The starting antibody Fv sat on a largely helical face of its target, a SiaC family regulatory phosphoprotein domain-containing protein from Bacteroidota.

Target: MEKISIEPTKKSLEVECAPGYFKLSGNSILSDPRKFFKPIVEWVEVYVQQPEELTTIDLKLEYVDTASVQSVFDIMRMFKPLQEQDKEVAVNFYFEFDDPELLELGEIMEGRLGIKFNFIEYQ

Starting design: VH: QVQLVQSGAEVKKPGASVKVSCKAFGYTFIKAAIHWVRQAPGQGLEWVGWISTYAGKANYAQKFQGRVTMTRDTSISTAYMELSRLRSDDTAVYYCARTLLPLLRLDIWGQGTMVTVSS VL: DIQMTQSPSSVSASVGDRVTIACRASESISLFLNWYQQRPGKAPQLLIYAADKLHSGVPSRFSGSGSGTDFTLTINSLQPEDFATYYCQQTYTNHFTFGGGTKLEIK

Folding the sequences together gives this model.
Amino acid sequence: MEKISIEPTKKSLEVECAPGYFKLSGNSILSDPRKFFKPIVEWVEVYVQQPEELTTIDLKLEYVDTASVQSVFDIMRMFKPLQEQDKEVAVNFYFEFDDPELLELGEIMEGRLGIKFNFIEYQ
Amino acid sequence: QVQLVQSGAEVKKPGASVKVSCKAFGYTFIKAAIHWVRQAPGQGLEWVGWISTYAGKANYAQKFQGRVTMTRDTSISTAYMELSRLRSDDTAVYYCARTLLPLLRLDIWGQGTMVTVSS
Amino acid sequence: DIQMTQSPSSVSASVGDRVTIACRASESISLFLNWYQQRPGKAPQLLIYAADKLHSGVPSRFSGSGSGTDFTLTINSLQPEDFATYYCQQTYTNHFTFGGGTKLEIK
């Protein structure tokens, strides 16, 4: 599979898509998030058909708008079936020391998706 | 304690502009967005728009596009909504409310600012 | 924009009753629905977020359910202070939308 690597901006996420590794990091303040996320969704659609034994997912979200929260949630849902195929999904969810709202988003995703998250506090 | 305190009531003539302020207390202002919601007498809630206090970017309901400007001053933890070319059907209570990102819920509301537009 | 339809527009009930208020979205909004209570002359107050999460300090007699397009607010054992108007709100898009409201009157 071809890899995707998107550099971050003040308004858009850093993205890494590679066999066995997926990363979203930074800010998402987009007027048309469907356009930004479309190639990422398409990549994940292909990847989950022939996944690696271990898929590591890093989420280090900072400032995200409503549509971006929804897009992230929808993308994460696409990885859920891997567990029913006996493939390991390891999610690292990064949150800043005193950001309880971001931590709660991660906890909601974990509970709704049924995928165990490793919550990593940073400063 | 966390609160939002709005500027006082305004009476305006049609065609004028109004600028309502919303000062935040008790939390880190740039970690939350500010929404503006209005309610005409006897009517339901109507979303006007929101501003990212971090980035200063605003999103407006289509109905208000071109007439509303939302700004903020992070040095005094204050958000503003300015509505221009006022009409009588802009008579409403205007609320500011915060949402802590990334979870989008309006957990703290200002007391409301009555804007009356009379011909 | 996503339209939110509440039903009923008003309801009369007695203290102690169970009351159910419905909210329907014009398209799927997943779990991104909030409920607010507005007492006469007051600003709205958050009750429920993410469809079924109870906001801090809200009595446990309130509950929310649903996903996709159909959502429900339930009040078990109605109290006199629950006389208010209730609004649903979608947060699925960057253009938030409120329902038209449901006025709850005590018999």
């Amino acid at each position: 599979m071809e890899k995707i690597s998107i550099e971050p901006t003040k308004k858009s996420l850093e993205v890494e898509c590679a066999p066995g590794y997926f990363k979203l990091s930074g800010n998402s303040i987009l007027s048309d998030p469907r356009k930004f996320f479309k190639p990422i969704v398409e990549w994940v659609e292909v990847y989950v058909q022939q996944p690696e034994e271990l898929t590591t997912i890093d989420l280090k979200l900072e400032y995200v708008d409503t549509a971006s929260v929804q897009s992230v949630f929808d993308i994460m849902r696409m990885f859920k079936p891997l567990q029913e195929q006996d493939k390991e999904v390891a999610v690292n969810f990064y949150f800043e020391f005193d950001d309880p709202e971001l931590l709660e988003l991660g906890e909601i995703m974990e509970g709704r998706l049924g995928i165990k998250f490793n919550f990593i506090e940073y400063q | 304690q966390v609160q939002l305190v709005q500027s006082g009531a305004e009476v305006k003539k049609p065609g004028a502009s109004v600028k309502v302020s919303c000062k935040a207390f008790g939390y880190t202002f740039i970690k939350a967005a500010i929404h503006w919601v209005r309610q005409a007498p006897g009517q339901g809630l109507e979303w006007v728009g929101w501003i990212s206090t971090y980035a200063g970017k605003a999103n407006y309901a289509q109905k208000f596009q071109g007439r509303v400007t939302m700004t903020r001053d992070t040095s005094i933890s204050t958000a503003y909504m300015e509505l221009s070319r006022l009409r009588s059907d802009d008579t409403a209570v205007y609320y500011c409310a915060r949402t802590l990102l990334p979870l989008l819920r309006l957990d703290i509301w200002g007391q409301g600012t009555m804007v009356t537009v009379s011909s | 924009d996503i339209q939110m339809t509440q039903s009923p527009s008003s309801v009369s009930a007695s203290v102690g009753d169970r009351v159910t208020i419905a909210c329907r979205a014009s398209e799927s909004i997943s779990l991104f629905l909030n409920w607010y209570q507005q007492r006469p002359g007051k600003a709205p107050q958050l009750l429920i977020y993410a469809a079924d999460k109870l906001h801090s300090g809200v009595p446990s007699r309130f509950s929310g359910s649903g996903s996709g397009t159909d959502f429900t607010l339930t009040i078990n054992s109605l109290q006199p202070e629950d006389f208010a108007t209730y609004y649903c709100q979608q947060t699925y898009t960057n253009h938030f939308t409120f329902g038209g409201g449901t006025k709850l009157e005590i018999k």

With each chain numbered sequentially, heavy-chain CDR-H3 laid hydrophobic residues between the target's Tyr63–Thr66 loop and its Glu101–Ile108 helix, while the light chain covered target Gln70, Phe73 and Arg112. All structures and binding effects here were computed, so they are plausible estimates rather than measurements.

Round 1 swapped heavy-chain lysine 57, which grazed target Ser31, to glutamate. Predicted binding showed a gain over the start. Glu57 formed a salt bridge with target Lys11, probably turning an unfavorable pairing of charges into an attraction. This became the working design.

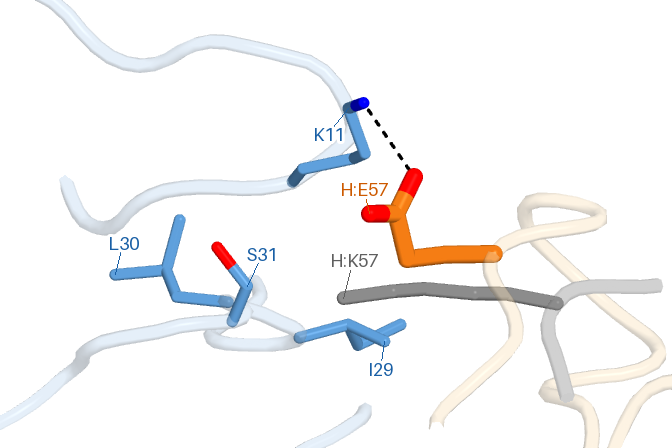
Heavy-chain lysine 57 (old, gray) to glutamate (new, orange), with target Lys11 and Ser31 in blue. These views use one predicted model apiece and draw its polar contacts as dashes; only those that persist from model to model count as bonds in the text.

Round 2 took heavy-chain alanine 55, resting on target Ile29, to serine, and heavy-chain arginine 105, paired with target Glu101, to isoleucine. Following these swaps, the modelled complex was less stable. The antibody could not be placed reliably, leaving the removed salt bridge only a suspect.

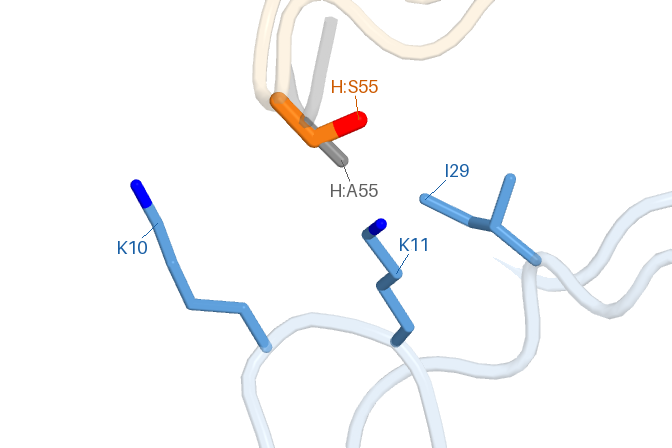
Heavy-chain alanine 55 to serine, with target Lys11 and Ile29.

Round 3 changed heavy-chain leucine 104, on target Thr66, to phenylalanine, and heavy-chain arginine 105, the partner of target Glu101, to glutamate. With both in place, predicted binding fell. Phe104 reached target Asp65, Thr66 and Val69, but Glu105 lay beside target Glu101, where repulsion probably outweighed any added packing.

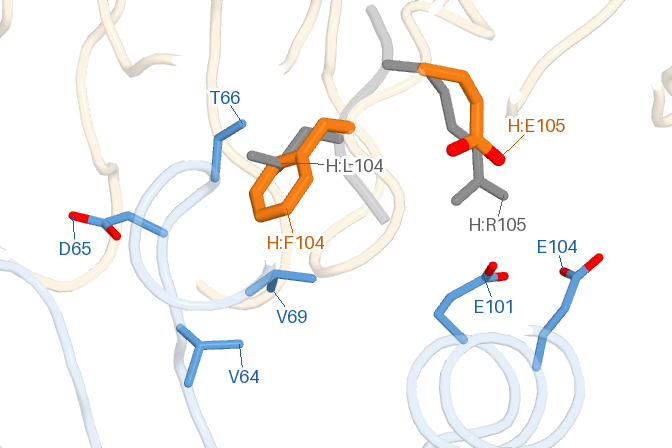
Heavy-chain leucine 104 to phenylalanine and arginine 105 to glutamate, with target Thr66 and Glu101.

Round 4 swapped heavy-chain threonine 99, which had no steady contact, to glutamate, and light-chain leucine 31, on target Phe73 and Arg112, to phenylalanine. Carrying these, the binder roughly matched the working design in predicted strength. Phe31 added target Ile108, but Glu99 found no partner and some heavy-chain packing was lost elsewhere. The pair was set aside.

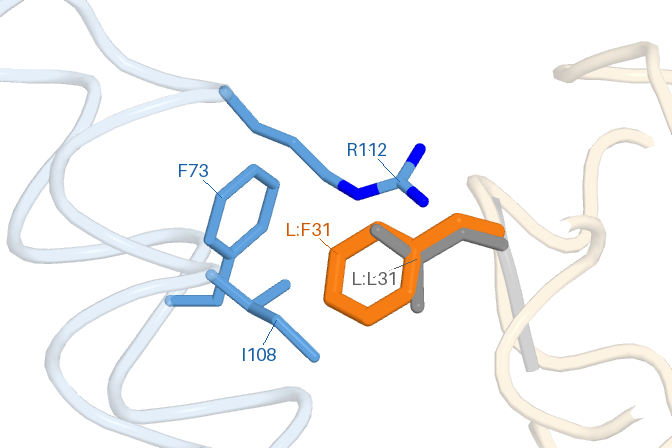
Light-chain leucine 31 to phenylalanine, with target Phe73, Ile108 and Arg112.

Round 5 took heavy-chain glutamate 57, paired with target Lys11, to aspartate, and light-chain tyrosine 92, on target Gln70, to valine. The binding prediction came out near parity. Both shorter side chains preserved those contacts, which may explain the tolerance, and the working design stayed unchanged.

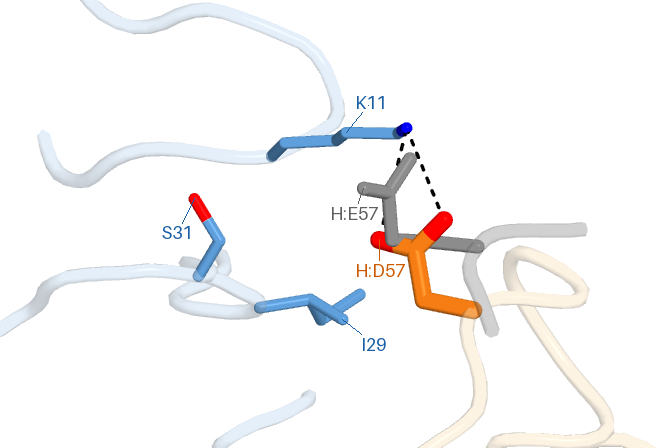
Heavy-chain glutamate 57 to aspartate, with target Lys11 and Ser31.

Round 6 changed light-chain aspartate 52, paired with target Arg112, to glutamate, and light-chain asparagine 94, hydrogen-bonded to the backbone of target Ala67, to glutamate. Afterward the computed complex was less stable. Glu52 lost the salt bridge and Glu94 only brushed target Thr66. Keeping the charge at 52 was apparently not enough, though either swap could have caused the decline.

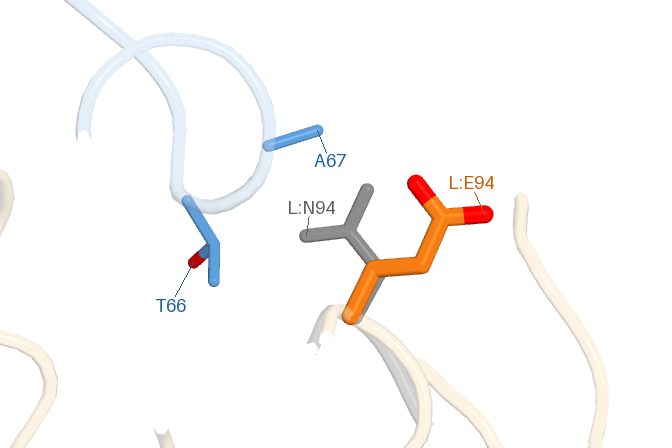
Light-chain asparagine 94 to glutamate near target Thr66 and Ala67, with the old binder superposed on the new pose.

Round 7 swapped heavy-chain threonine 99, still without a partner, to leucine, and light-chain leucine 31, on target Phe73 and Arg112, to phenylalanine. With these in place, predicted binding rose sharply, and both were kept. Leu99 settled against target Thr66, Phe31 again added target Ile108, and heavy-chain Lys31 gained a backbone hydrogen bond with target Tyr63. Only position 99 differed from round 4, so leucine suited it much better than glutamate, probably by filling a sheltered space. The phenylalanine's own share was not isolated.

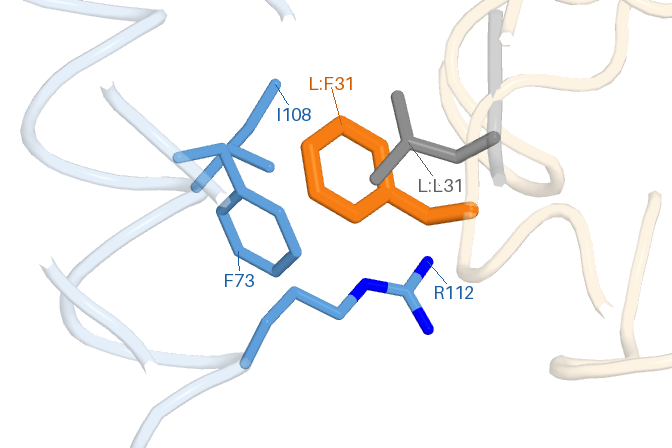
Light-chain leucine 31 to phenylalanine, beside target Phe73, Ile108 and Arg112.

Round 8 took light-chain tyrosine 92 to phenylalanine. By now the tyrosine made a backbone hydrogen bond with target Gln70, and both touched and hydrogen-bonded to target Asp74. Carrying the swap, the binder formed a far weaker predicted interaction. Phe92 retained the packing and backbone bond, pointing to the hydroxyl's bond with Asp74 as the important loss. That bond was absent from the earlier working design, perhaps explaining why valine had been tolerated.

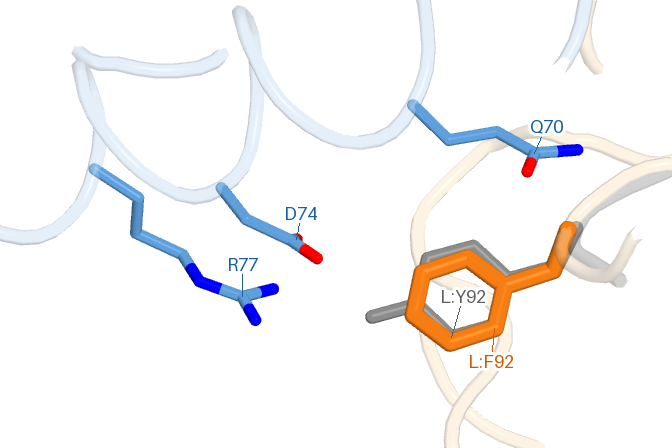
Light-chain tyrosine 92 to phenylalanine, with target Gln70 and Asp74.

Round 9 changed heavy-chain leucine 100, in glancing contact with target Glu101, to tyrosine. The result was a large loss in predicted binding. Tyr100 lay against Glu101, but the pose shifted and heavy-chain Lys31 lost its bond with target Tyr63. The rigid ring probably could not fit without moving the antibody.

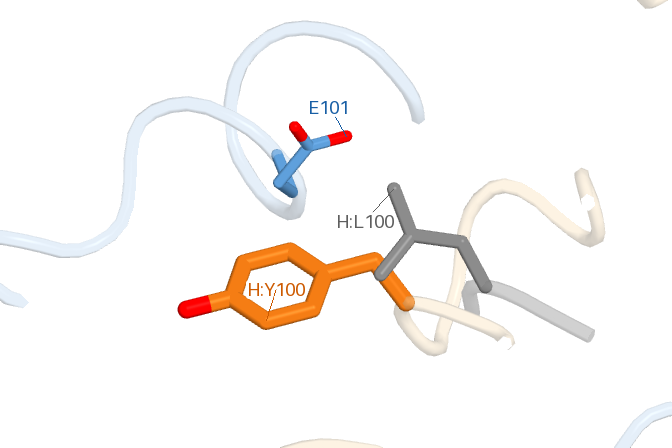
Heavy-chain leucine 100 to tyrosine, with target Glu101.

Round 10 swapped heavy-chain proline 102, on target Glu101 and Leu105, to alanine, and light-chain tyrosine 92, bonded to target Gln70 and Asp74, to isoleucine. Following this, the modelled complex was far less stable. Ala102 kept both contacts, whereas Ile92 merely leaned on Gln70. The missing hydrogen bonds could account for the result, although losing proline may also have loosened the loop.

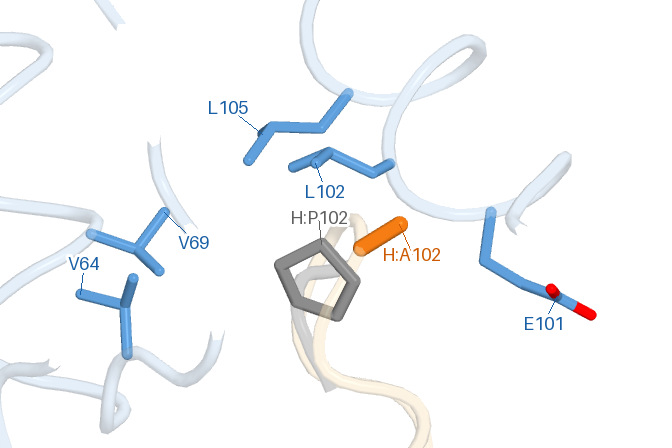
Heavy-chain proline 102 to alanine, with target Glu101 and Leu105.

Round 11 took light-chain aspartate 52, salt-bridged to target Arg112, to tyrosine. With tyrosine there, predicted binding fell steeply. The ring rested on Arg112 and light-chain Lys53 gained a salt bridge with target Glu104, but neither seemed to replace the original charge pair.

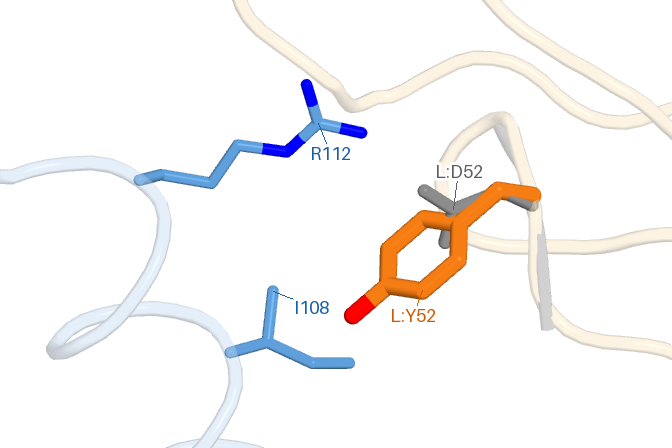
Light-chain aspartate 52 to tyrosine, with target Ile108 and Arg112.

Round 12 changed heavy-chain alanine 58, which had no steady contact, to threonine, and heavy-chain leucine 100, grazing target Glu101, to lysine. Carrying both, the binder formed a stronger predicted interaction and became the working design. Thr58 still lacked a partner, while Lys100 lay along Glu101 and heavy-chain Glu57 regained its salt bridge with target Lys11. A flexible, positive side chain plausibly suited this acidic patch better than leucine or tyrosine, though Lys100 showed no salt bridge and the swaps were not separated.

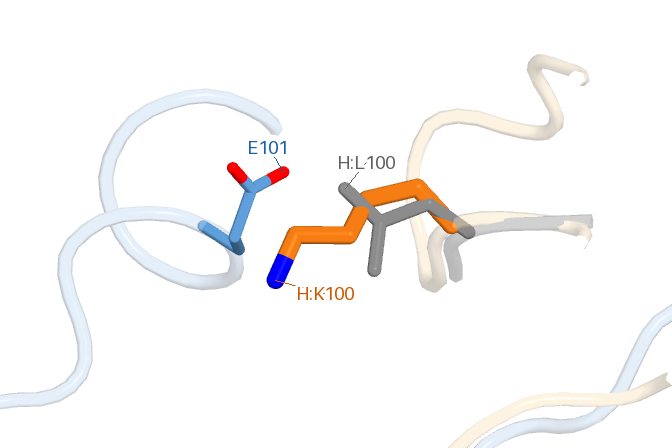
Heavy-chain leucine 100 to lysine, with target Glu101.

Round 13 swapped light-chain phenylalanine 31, on target Phe73, Ile108 and Arg112, to valine, and light-chain tyrosine 92, bonded to target Gln70 and Asp74, to phenylalanine. Predicted binding showed a large loss. No trustworthy pose emerged to explain it, but removing that hydroxyl had already been costly alone, so the valine's effect remained unknown.

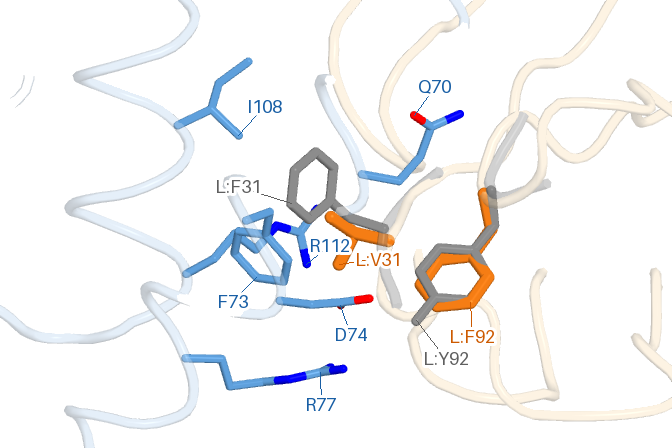
Light-chain phenylalanine 31 to valine and tyrosine 92 to phenylalanine, superposed on the earlier design's pose, with target Phe73, Asp74 and Ile108.

Round 14 took heavy-chain alanine 33, just reaching target Thr66, to serine, and heavy-chain leucine 103, against target Glu104, Leu105 and Ile108, to aspartate. After these swaps, the computed complex was less stable. Ser33 had no steady contact, and Asp103 only skimmed target Thr66 and Glu101. A short acid was probably a poor fit for a hydrophobic patch edged by glutamates.

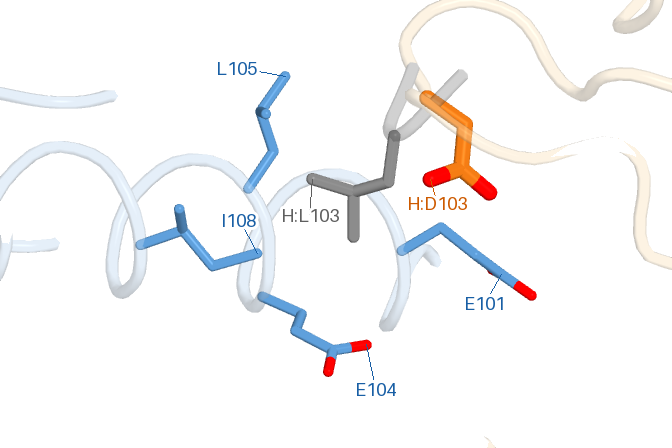
Heavy-chain leucine 103 to aspartate, with target Glu104, Leu105 and Ile108.

Round 15 changed heavy-chain proline 102, on target Glu101, Leu102 and Leu105, to serine, and light-chain framework tyrosine 49, hydrogen-bonded to target Glu104, to arginine. With these in place, predicted binding dropped sharply. Arg49 made a salt bridge with Glu104, but Ser102 scarcely reached the proline's former neighbors. Lost hydrophobic packing seemed the likelier cause, though the arginine could not be cleared.

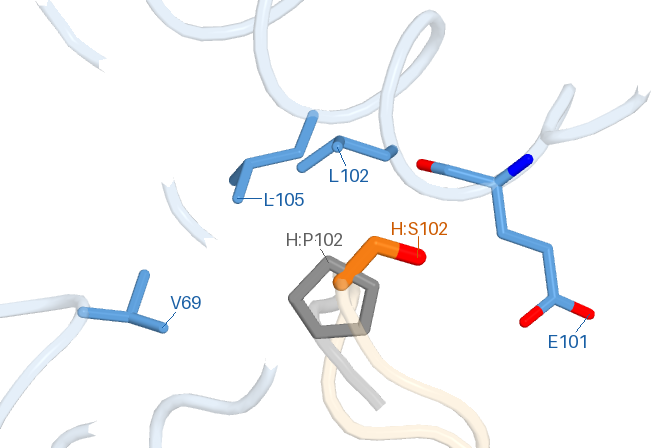
Heavy-chain proline 102 to serine, with target Glu101, Leu102 and Leu105.

The round 12 design ranked highest, far above the start in predicted binding. It carried heavy-chain Glu57, Thr58, Leu99 and Lys100, with light-chain Phe31.

Final design: VH: QVQLVQSGAEVKKPGASVKVSCKAFGYTFIKAAIHWVRQAPGQGLEWVGWISTYAGETNYAQKFQGRVTMTRDTSISTAYMELSRLRSDDTAVYYCARLKLPLLRLDIWGQGTMVTVSS VL: DIQMTQSPSSVSASVGDRVTIACRASESISFFLNWYQQRPGKAPQLLIYAADKLHSGVPSRFSGSGSGTDFTLTINSLQPEDFATYYCQQTYTNHFTFGGGTKLEIK

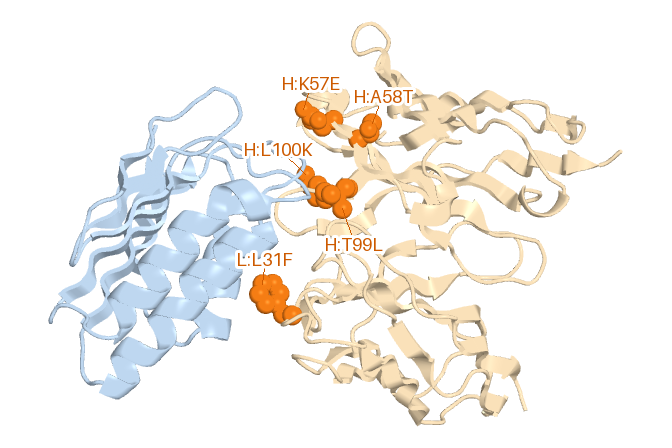
The whole final complex, with the target pale blue, the binder pale orange and side chains that differ from the start as orange spheres.

Against this target, the predictions favored a hydrophobic center with well-matched polar partners around it. In the center, heavy-chain Leu99 and Leu104 covered target Thr66, heavy-chain Pro102 and Leu103 met the helix around target Leu105, and light-chain Phe31 spanned target Phe73 and Ile108. Single swaps gave the clearest support to an acid at heavy-chain 57 for target Lys11, light-chain Asp52 for target Arg112, and the light-chain Tyr92 hydroxyl for target Asp74. Paired swaps also suggested positive side chains at heavy-chain 100 and 105, near target Glu101. The predictions argued against a bulky ring at heavy-chain 100 or light-chain 52 and, less directly, against acids at heavy-chain 99, 103 or 105 and a small polar residue in place of heavy-chain Pro102.